# Reshaping a nanobody against BPS1

The target is Protein BPS1, chloroplastic, from Arabidopsis thaliana. Its binding site is a helical surface where leucines and a phenylalanine lie among polar and charged side chains.

Target sequence: ASSISKLVPKEKSDILTVSWMKQAMESLCETHNGIKTLITDLELPVSDWEDKWVDVYLDISVKLLDLCNAFSSELTRLNQGHLLLQFALHNLEANSPQNLSKAQSSLDSWKQHIVSKNPRIENCRAILSSLVQTLNLPKVKNSAKGKVLMRALYGVKVKTLYISGVFAAAFSGSSQNLMYLTVSNELPWAQSFMEVQNTMNAEIKNIFLSDGLTVLKELEAVASGVKKLYPAIQQGSIDPISLQPLKDSVTELSNGIDLVSKEVDCFFKILLSGRDTLLENLRSMGASTLQATSPKKAAGKNYRGF

Starting nanobody: EVQLVESGGGLVQPGGSLRLSCAASGFTFSSYWMSWVRQAPGKGLEWVATIKQDGSEKSYVASVKGRFTISRDNAKKSLYLQMNSLRAEDTAVYYCARGPDWSGWFDYRGQGTLVTVSS

Folding the sequences together gives this model.
Amino acid sequence: ASSISKLVPKEKSDILTVSWMKQAMESLCETHNGIKTLITDLELPVSDWEDKWVDVYLDISVKLLDLCNAFSSELTRLNQGHLLLQFALHNLEANSPQNLSKAQSSLDSWKQHIVSKNPRIENCRAILSSLVQTLNLPKVKNSAKGKVLMRALYGVKVKTLYISGVFAAAFSGSSQNLMYLTVSNELPWAQSFMEVQNTMNAEIKNIFLSDGLTVLKELEAVASGVKKLYPAIQQGSIDPISLQPLKDSVTELSNGIDLVSKEVDCFFKILLSGRDTLLENLRSMGASTLQATSPKKAAGKNYRGF
Amino acid sequence: EVQLVESGGGLVQPGGSLRLSCAASGFTFSSYWMSWVRQAPGKGLEWVATIKQDGSEKSYVASVKGRFTISRDNAKKSLYLQMNSLRAEDTAVYYCARGPDWSGWFDYRGQGTLVTVSS
Repeated sequence: ASSISKLVPKEKSDILTVSWMKQAMESLCETHNGIKTLITDLELPVSDWEDKWVDVYLDISVKLLDLCNAFSSELTRLNQGHLLLQFALHNLEANSPQNLSKAQSSLDSWKQHIVSKNPRIENCRAILSSLVQTLNLPKVKNSAKGKVLMRALYGVKVKTLYISGVFAAAFSGSSQNLMYLTVSNELPWAQSFMEVQNTMNAEIKNIFLSDGLTVLKELEAVASGVKKLYPAIQQGSIDPISLQPLKDSVTELSNGIDLVSKEVDCFFKILLSGRDTLLENLRSMGASTLQATSPKKAAGKNYRGF
Repeated sequence: EVQLVESGGGLVQPGGSLRLSCAASGFTFSSYWMSWVRQAPGKGLEWVATIKQDGSEKSYVASVKGRFTISRDNAKKSLYLQMNSLRAEDTAVYYCARGPDWSGWFDYRGQGTLVTVSS
């Protein structure tokens, strides 16, 4: 299993930046690909697996796909808001009273847009809570390969849960989505994870206490630039040179959103491919003696035993 | 059911021209501001042009002003973009979008039509 020390980027000052979010998602992609490699290296045929760890993997993956869809929905929402910024900048450059009035209206709409609630992000809390409720290091009997796999899956779940909780908090603007995970102290990485979590959560809470419009740093940079321009807009006179800092921050935000979106899509594809491959192998290898209960009926109750 | 269907995209050499069309249905076309927005590969959305409900007011992003012309025909429920003097940086998927005002904001857009400007 990968060391837990690779869960998050080392630079604390980058927390809640779009750059950090890109790096965090890259890390999740590497981690989940690592599980696929571990399964191959352990040479486990699907039919030799205990149902419980297969159920853990399948439960995690479907819920993570739902989280990815929520994150992609929010990134798409923010990207559409970019049109309001582009139109505002166009009108600020034209600098007539009518153009400045249109620019102010677009900027006001943009501010309302970025603080509005996304129902799919609000639903992430329920998804994350469900994953936390099943966060256990299962006891594995009579299988060294099974024990290695279960410890690896547990570490992957902890890392993914924590990073996803930070994403959900950042996108929702609410520290209520921050995860405060307690992990099994049997694992050598547990103390290191707890220290990283405590340090990162403290910094994130400090960001939530600030007077900003939003907690994402690139969004706040744009919001701050907009705020600085309001007096000049209302006075009817904009120096074109004074627009450059806002233009730069808008470009930086747009580029960052594009990069995070690409990584979320990459992560979605990794999860989907891994899930589909496992399900296909279970059905194809379908040892004829393993047709006991219908997979359609297995959701929920019987998976809680893990 | 609101529908916006773009057409007219394709491959063209730098300096060439294309005319994009958008057929609207499922709503009162003449009640909405209409826009063209575009998305280059791997990039976010970029506002291109907007036209008022009656066609009396048109706005363009600086990079296309003088080269592109937005127009509409409310009787045919159609939006157009005449693109002249095309450049490599105009390569994008072009979307027809409807909105409540001049800002390029939209509540519906089509599936888009790809314009590729390449030697």

Every structure and binding effect here is computed, and none is measured. Numbering runs sequentially along each chain, without an antibody scheme.

Initially, the binder's framework residues Val37, Leu45 and Trp47 cover target Leu83, Phe87 and His90. Its third binding loop, CDR3, adds Trp102, Ser103, Trp105 and Phe106 to the interface. Each variant mutates the incumbent, the best binder so far, and is compared with it.

## Ser103 to Tyr, Gly104 to Ile, Trp105 to Tyr

What happens when three consecutive CDR3 residues change size?

Result: Binding is predicted to be severely impaired, and the starting design stays. Previously Ser103 meets target Phe87, Gly104 grazes Leu83, and Trp105 spans Gln80, Leu84 and His113. The variant has no reliable placement, so crowding and loss of the broad tryptophan ring are only possible explanations.

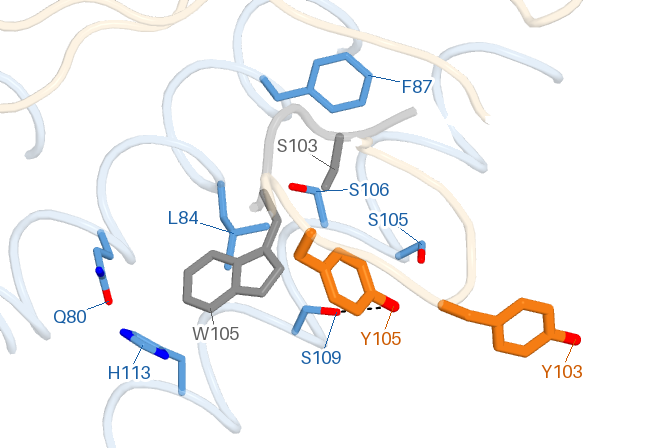
Trp105 to Tyr and Ser103 to Tyr near target Gln80, Leu84, Phe87 and His113, with old side chains gray, new ones orange and target residues blue. Throughout, dashed lines are the polar contacts of just the one model drawn; the discussion ignores those that don't recur across predictions.

## Ser59 to Asp, Val61 to Ala, Gly99 to Val

How does an acidic CDR2 residue fare alongside small framework and CDR3 changes?

Result: The mutations are predicted to improve binding, and this variant becomes the incumbent. Ser59 has no steady partner, whereas Asp59 rests against target His90 and hydrogen-bonds to it, a natural pairing of carboxylate and imidazole. Positions 61 and 99 make no lasting contact, so Asp59 is the likeliest contributor, though it is not tested alone.

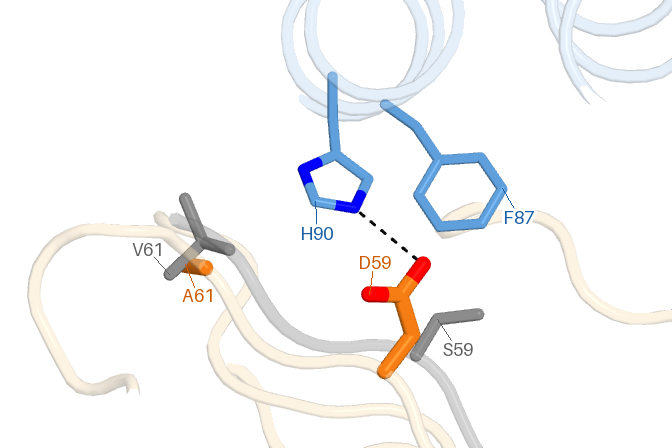
Ser59 to Asp and Val61 to Ala, with target Phe87 and His90.

## Ala61 to Val, Ala62 to Asp, Val99 to Tyr

What follows from two framework changes and an aromatic ring early in CDR3?

Result: This set is predicted to destabilize the complex and is dropped. None of the old residues steadily touches BPS1, and the new pose is uncertain. Tyrosine may disturb the loop's shape, but contacts cannot settle this.

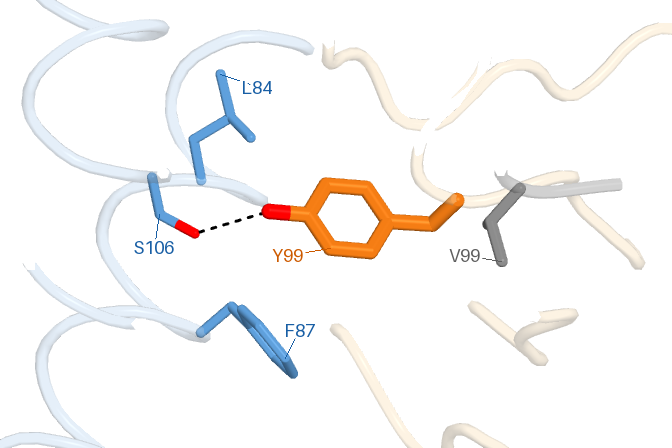
Val99 to Tyr, with target Leu84, Phe87 and Ser106.

## Ser103 to Val, Phe106 to Tyr

What if CDR3 loses one hydroxyl and gains another?

Result: The pair is predicted to impair binding, so the incumbent stands. Val103 gains a backbone hydrogen bond to target Ser106, while Tyr106 bonds to target Gln80, keeping contact with Leu83 but not Phe306. However, binder Leu45 loses its bond to Gln86, Trp102 leaves Phe87, and Trp105 leaves Gln80. These losses plausibly outweigh the new bonds.

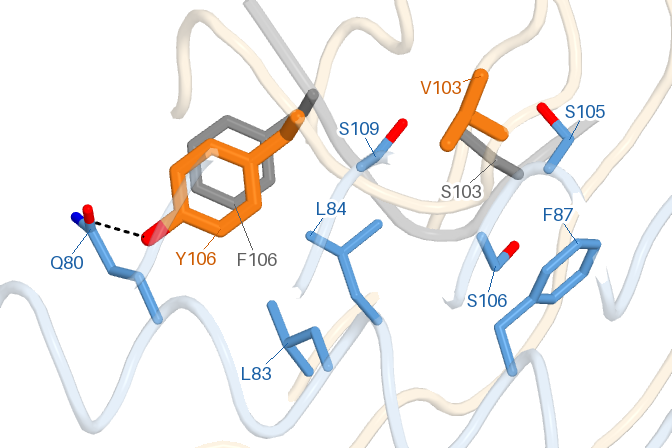
Ser103 to Val and Phe106 to Tyr, with target Gln80, Leu83, Phe87 and Ser106.

## Val99 to Gly, Ser103 to Thr, Tyr108 to Ser

How does CDR3 respond to a central threonine and smaller flanks?

Result: Predicted binding improves, and all three mutations carry forward. Where Ser103 only brushes target Phe87 and Ser106, Thr103 nestles against Leu84 and Phe87. Its added methyl may suit that hydrophobic patch. Positions 99 and 108 lack steady contacts but could act through loop shape.

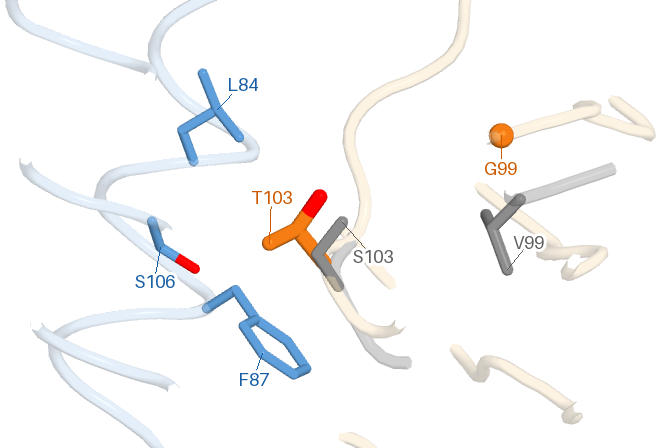
Ser103 to Thr and Val99 to Gly, with target Leu84, Phe87 and Ser106.

## Ala61 to Val, Ala62 to Asp, Gly99 to Ala, Thr103 to Ser, Ser108 to Tyr

What do three reversions, a framework acid and a loop alanine do together?

Result: They are predicted to stabilize the complex slightly, giving a new incumbent. The contacts do not explain why: Ser103 touches target Leu84 and Phe87 more lightly than threonine, Asp62 approaches the like-charged target Glu93, and binder Leu45 loses contact with Gln80.

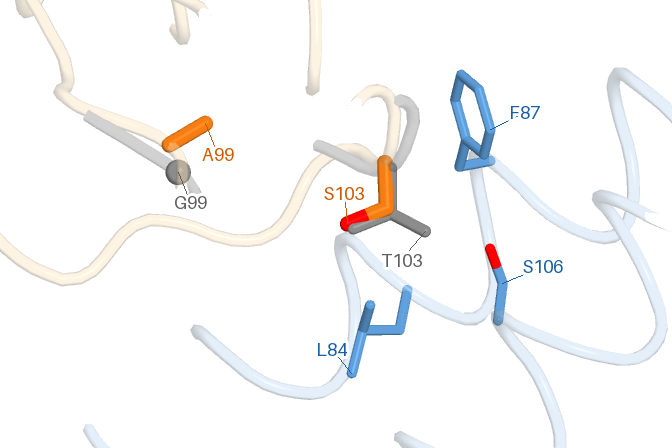
Thr103 to Ser and Gly99 to Ala, with target Leu84, Phe87 and Ser106.

## Glu57 to Gln, Trp102 to Val, Asp107 to Gly

What if the loops shed two charges and a tryptophan?

Result: The variant is predicted to impair binding greatly and is discarded. In the incumbent, Trp102 lies against target Phe87, Lys102 and Ser105, Glu57 skims Lys102, and Asp107 has no steady partner. No dependable pose emerges afterward. Valine probably cannot cover tryptophan's surface, though the other mutations may contribute.

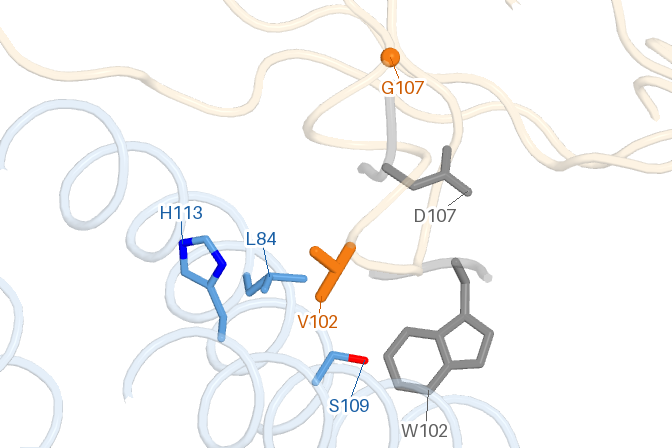
Trp102 to Val and Asp107 to Gly, with the old binder overlaid on the new pose beside target Leu84, Ser109 and His113.

## Ala99 to Leu, Gly104 to Ala

How does extra hydrophobic bulk sit in CDR3?

Result: It is predicted to destabilize the complex markedly, and the incumbent remains. Gly104 grazes target Leu83 and Phe87; Ala104 presses on Phe87, but binder Phe106 loses its backbone hydrogen bond to Gln80. Leu99 gains no steady contact. Either enlargement might shift the loop.

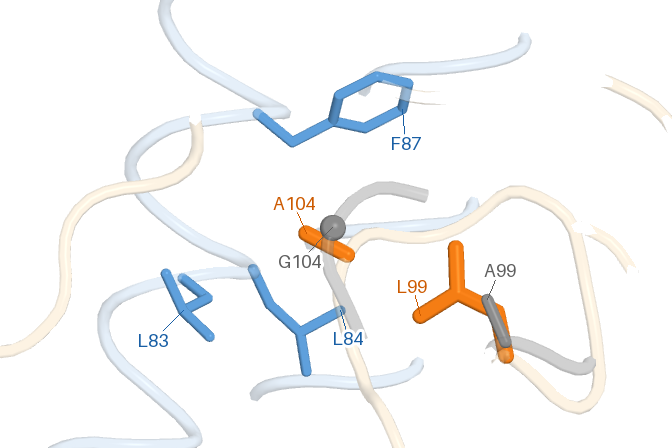
Gly104 to Ala and Ala99 to Leu, with target Leu83, Leu84 and Phe87.

## Ser35 to His, Asp62 to Ala

What comes of a CDR1 histidine and one less framework charge?

Result: Predicted binding is essentially unchanged, and neither mutation is kept. Ala62 removes the like charge near target Glu93, and binder Ser103 gains a backbone bond to Ser106, without evident net benefit. Position 35 stays off the target.

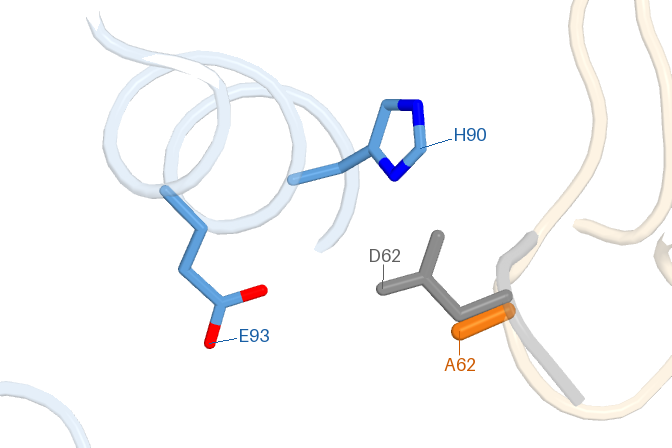
Asp62 to Ala, with target His90 and Glu93.

## Ser35 to His, Lys52 to Asn, Asp62 to Ala

And if that pair comes with the replacement of a CDR2 lysine?

Result: The complex is predicted to be about as stable, so the incumbent holds. The charge near target Glu93 again disappears, but none of the three new residues steadily engages BPS1.

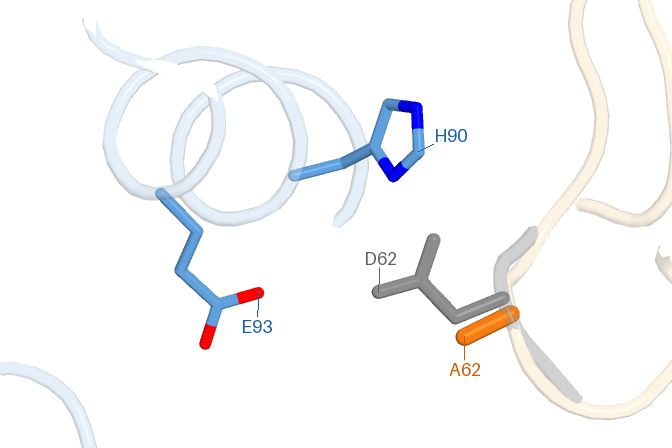
Asp62 to Ala in this variant, beside target His90 and Glu93.

## Ser35 to His, Lys52 to Asn, Asp62 to Asn, Ala99 to Gly

What if position 62 takes an amide instead, and glycine returns to CDR3?

Result: This combination is predicted to stabilize the complex and becomes the incumbent. Neutral, polar Asn62 lightly touches target His90 and Glu93 without aspartate's repulsion. The other three positions make no steady contact. Comparison with the previous variant points to Asn62, Gly99 or both.

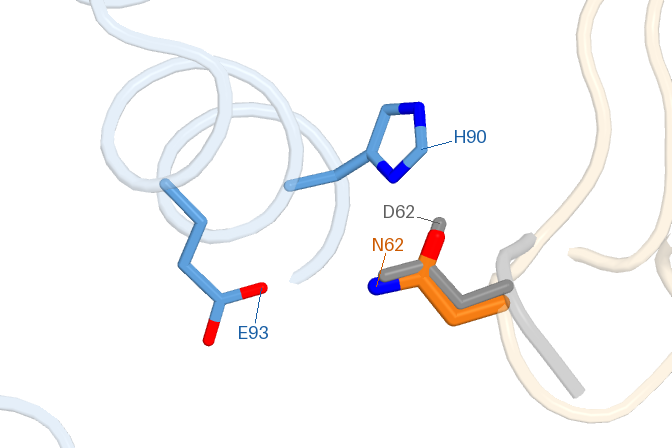
Asp62 to Asn, with target His90 and Glu93.

## Asn62 to Asp, Ser103 to Ala

What happens when the framework acid returns and CDR3 loses a hydroxyl?

Result: The mutations are predicted to impair binding sharply and are rejected. Asp62 again faces target Glu93. Ser103 sits firmly against target Phe87, whereas Ala103 only skims it and nearby residues. Repulsion and looser packing may both matter.

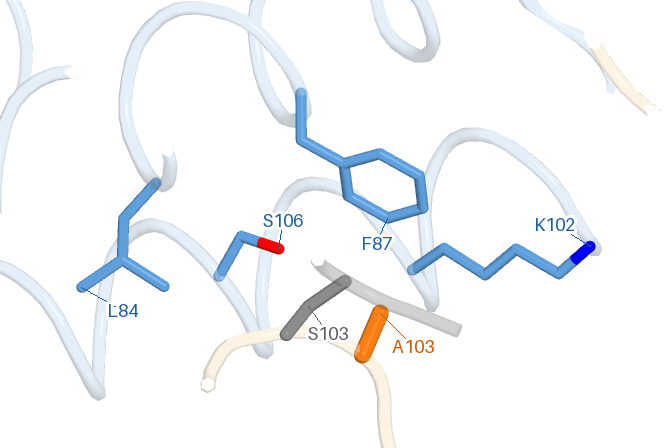
Ser103 to Ala, with target Leu84, Phe87, Lys102 and Ser106.

## Lys58 to Thr

Does this CDR2 lysine matter?

Result: The mutation is predicted to leave binding much the same and is not retained. Neither side chain steadily contacts BPS1. Binder Asn62 gains a hydrogen bond to target Glu93, to no apparent advantage.

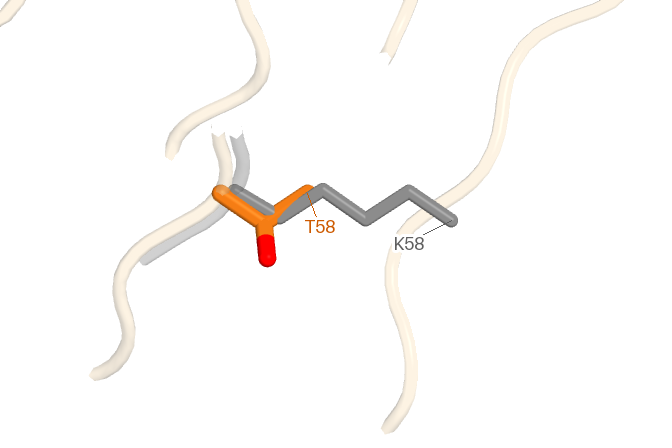
Lys58 to Thr, with no target residue near enough to draw.

## Asn62 to Ala, Tyr108 to Leu

How do nonpolar replacements in the framework and late CDR3 fare?

Result: Predicted stability hardly moves, and the incumbent stays. Ala62 still grazes target His90 but not Glu93, and position 108 remains without a steady partner. Binder Arg109 newly leans on target Phe306 and bonds to its backbone, yet no overall gain follows.

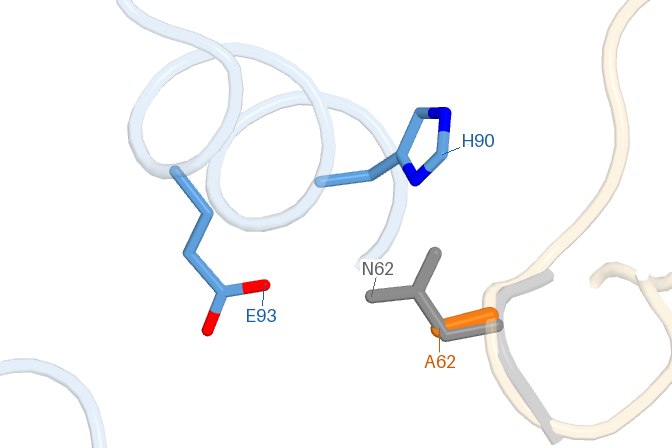
Asn62 to Ala, with target His90 and Glu93.

## Asn62 to Asp, Tyr108 to Pro

What about an acid and a proline at those positions?

Result: Together they are predicted to destabilize the complex and are set aside. Pro108 reaches target Gln80, and binder Ser103 gains contacts with Ser105, Ser106 and Ser109. But Asp62 nears target Glu93, binder Asp59 no longer rests on His90, and Trp105 leaves Gln80 and Leu84. Repulsion or proline's rigid backbone may displace these contacts.

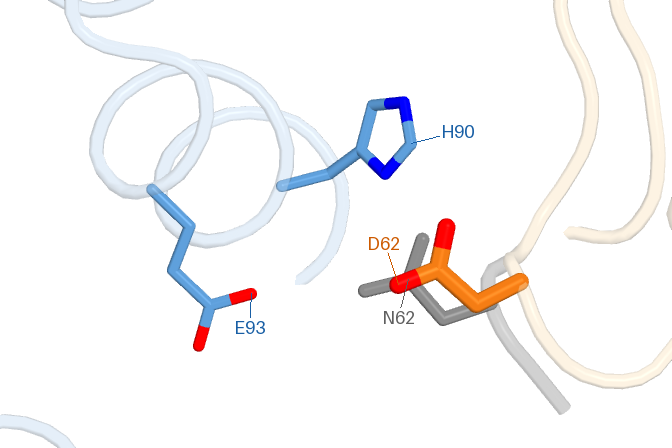
Asn62 to Asp, with target His90 and Glu93.

## What BPS1 wants from a binder

The best design is the eleventh variant, which differs from the start by Ser35 to His, Lys52 to Asn, Ser59 to Asp and Ala62 to Asn. It is predicted to bind far better than the start, with moderate confidence in the modelled interface.

Final nanobody: EVQLVESGGGLVQPGGSLRLSCAASGFTFSSYWMHWVRQAPGKGLEWVATINQDGSEKDYVNSVKGRFTISRDNAKKSLYLQMNSLRAEDTAVYYCARGPDWSGWFDYRGQGTLVTVSS

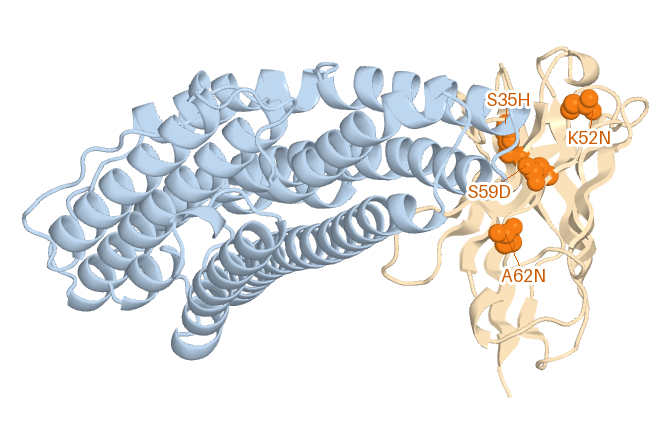
The final complex, with the target pale blue, the binder pale orange and side chains that differ from the start as orange spheres.

The predictions favor hydrophobic cover for target Leu83, Leu84 and Phe87, supplied by binder Val37 and Leu45 and the aromatic Trp47, Trp102, Trp105 and Phe106. Backbone hydrogen bonds from binder positions 44, 45, 47 and 106 reach target Asp258, Asn79, Gln86 and Gln80.

On the binder, they also favor aspartate at 59 facing target His90, serine or threonine at 103, and glycine at 104. A neutral residue at 62 appears safer beside target Glu93, although removing the charge does not guarantee a gain.

They disfavor leucine or tyrosine at 99, replacing either CDR3 tryptophan, and buying new contacts at the cost of established ones. Because nearly all mutations come in groups, these preferences remain inferences.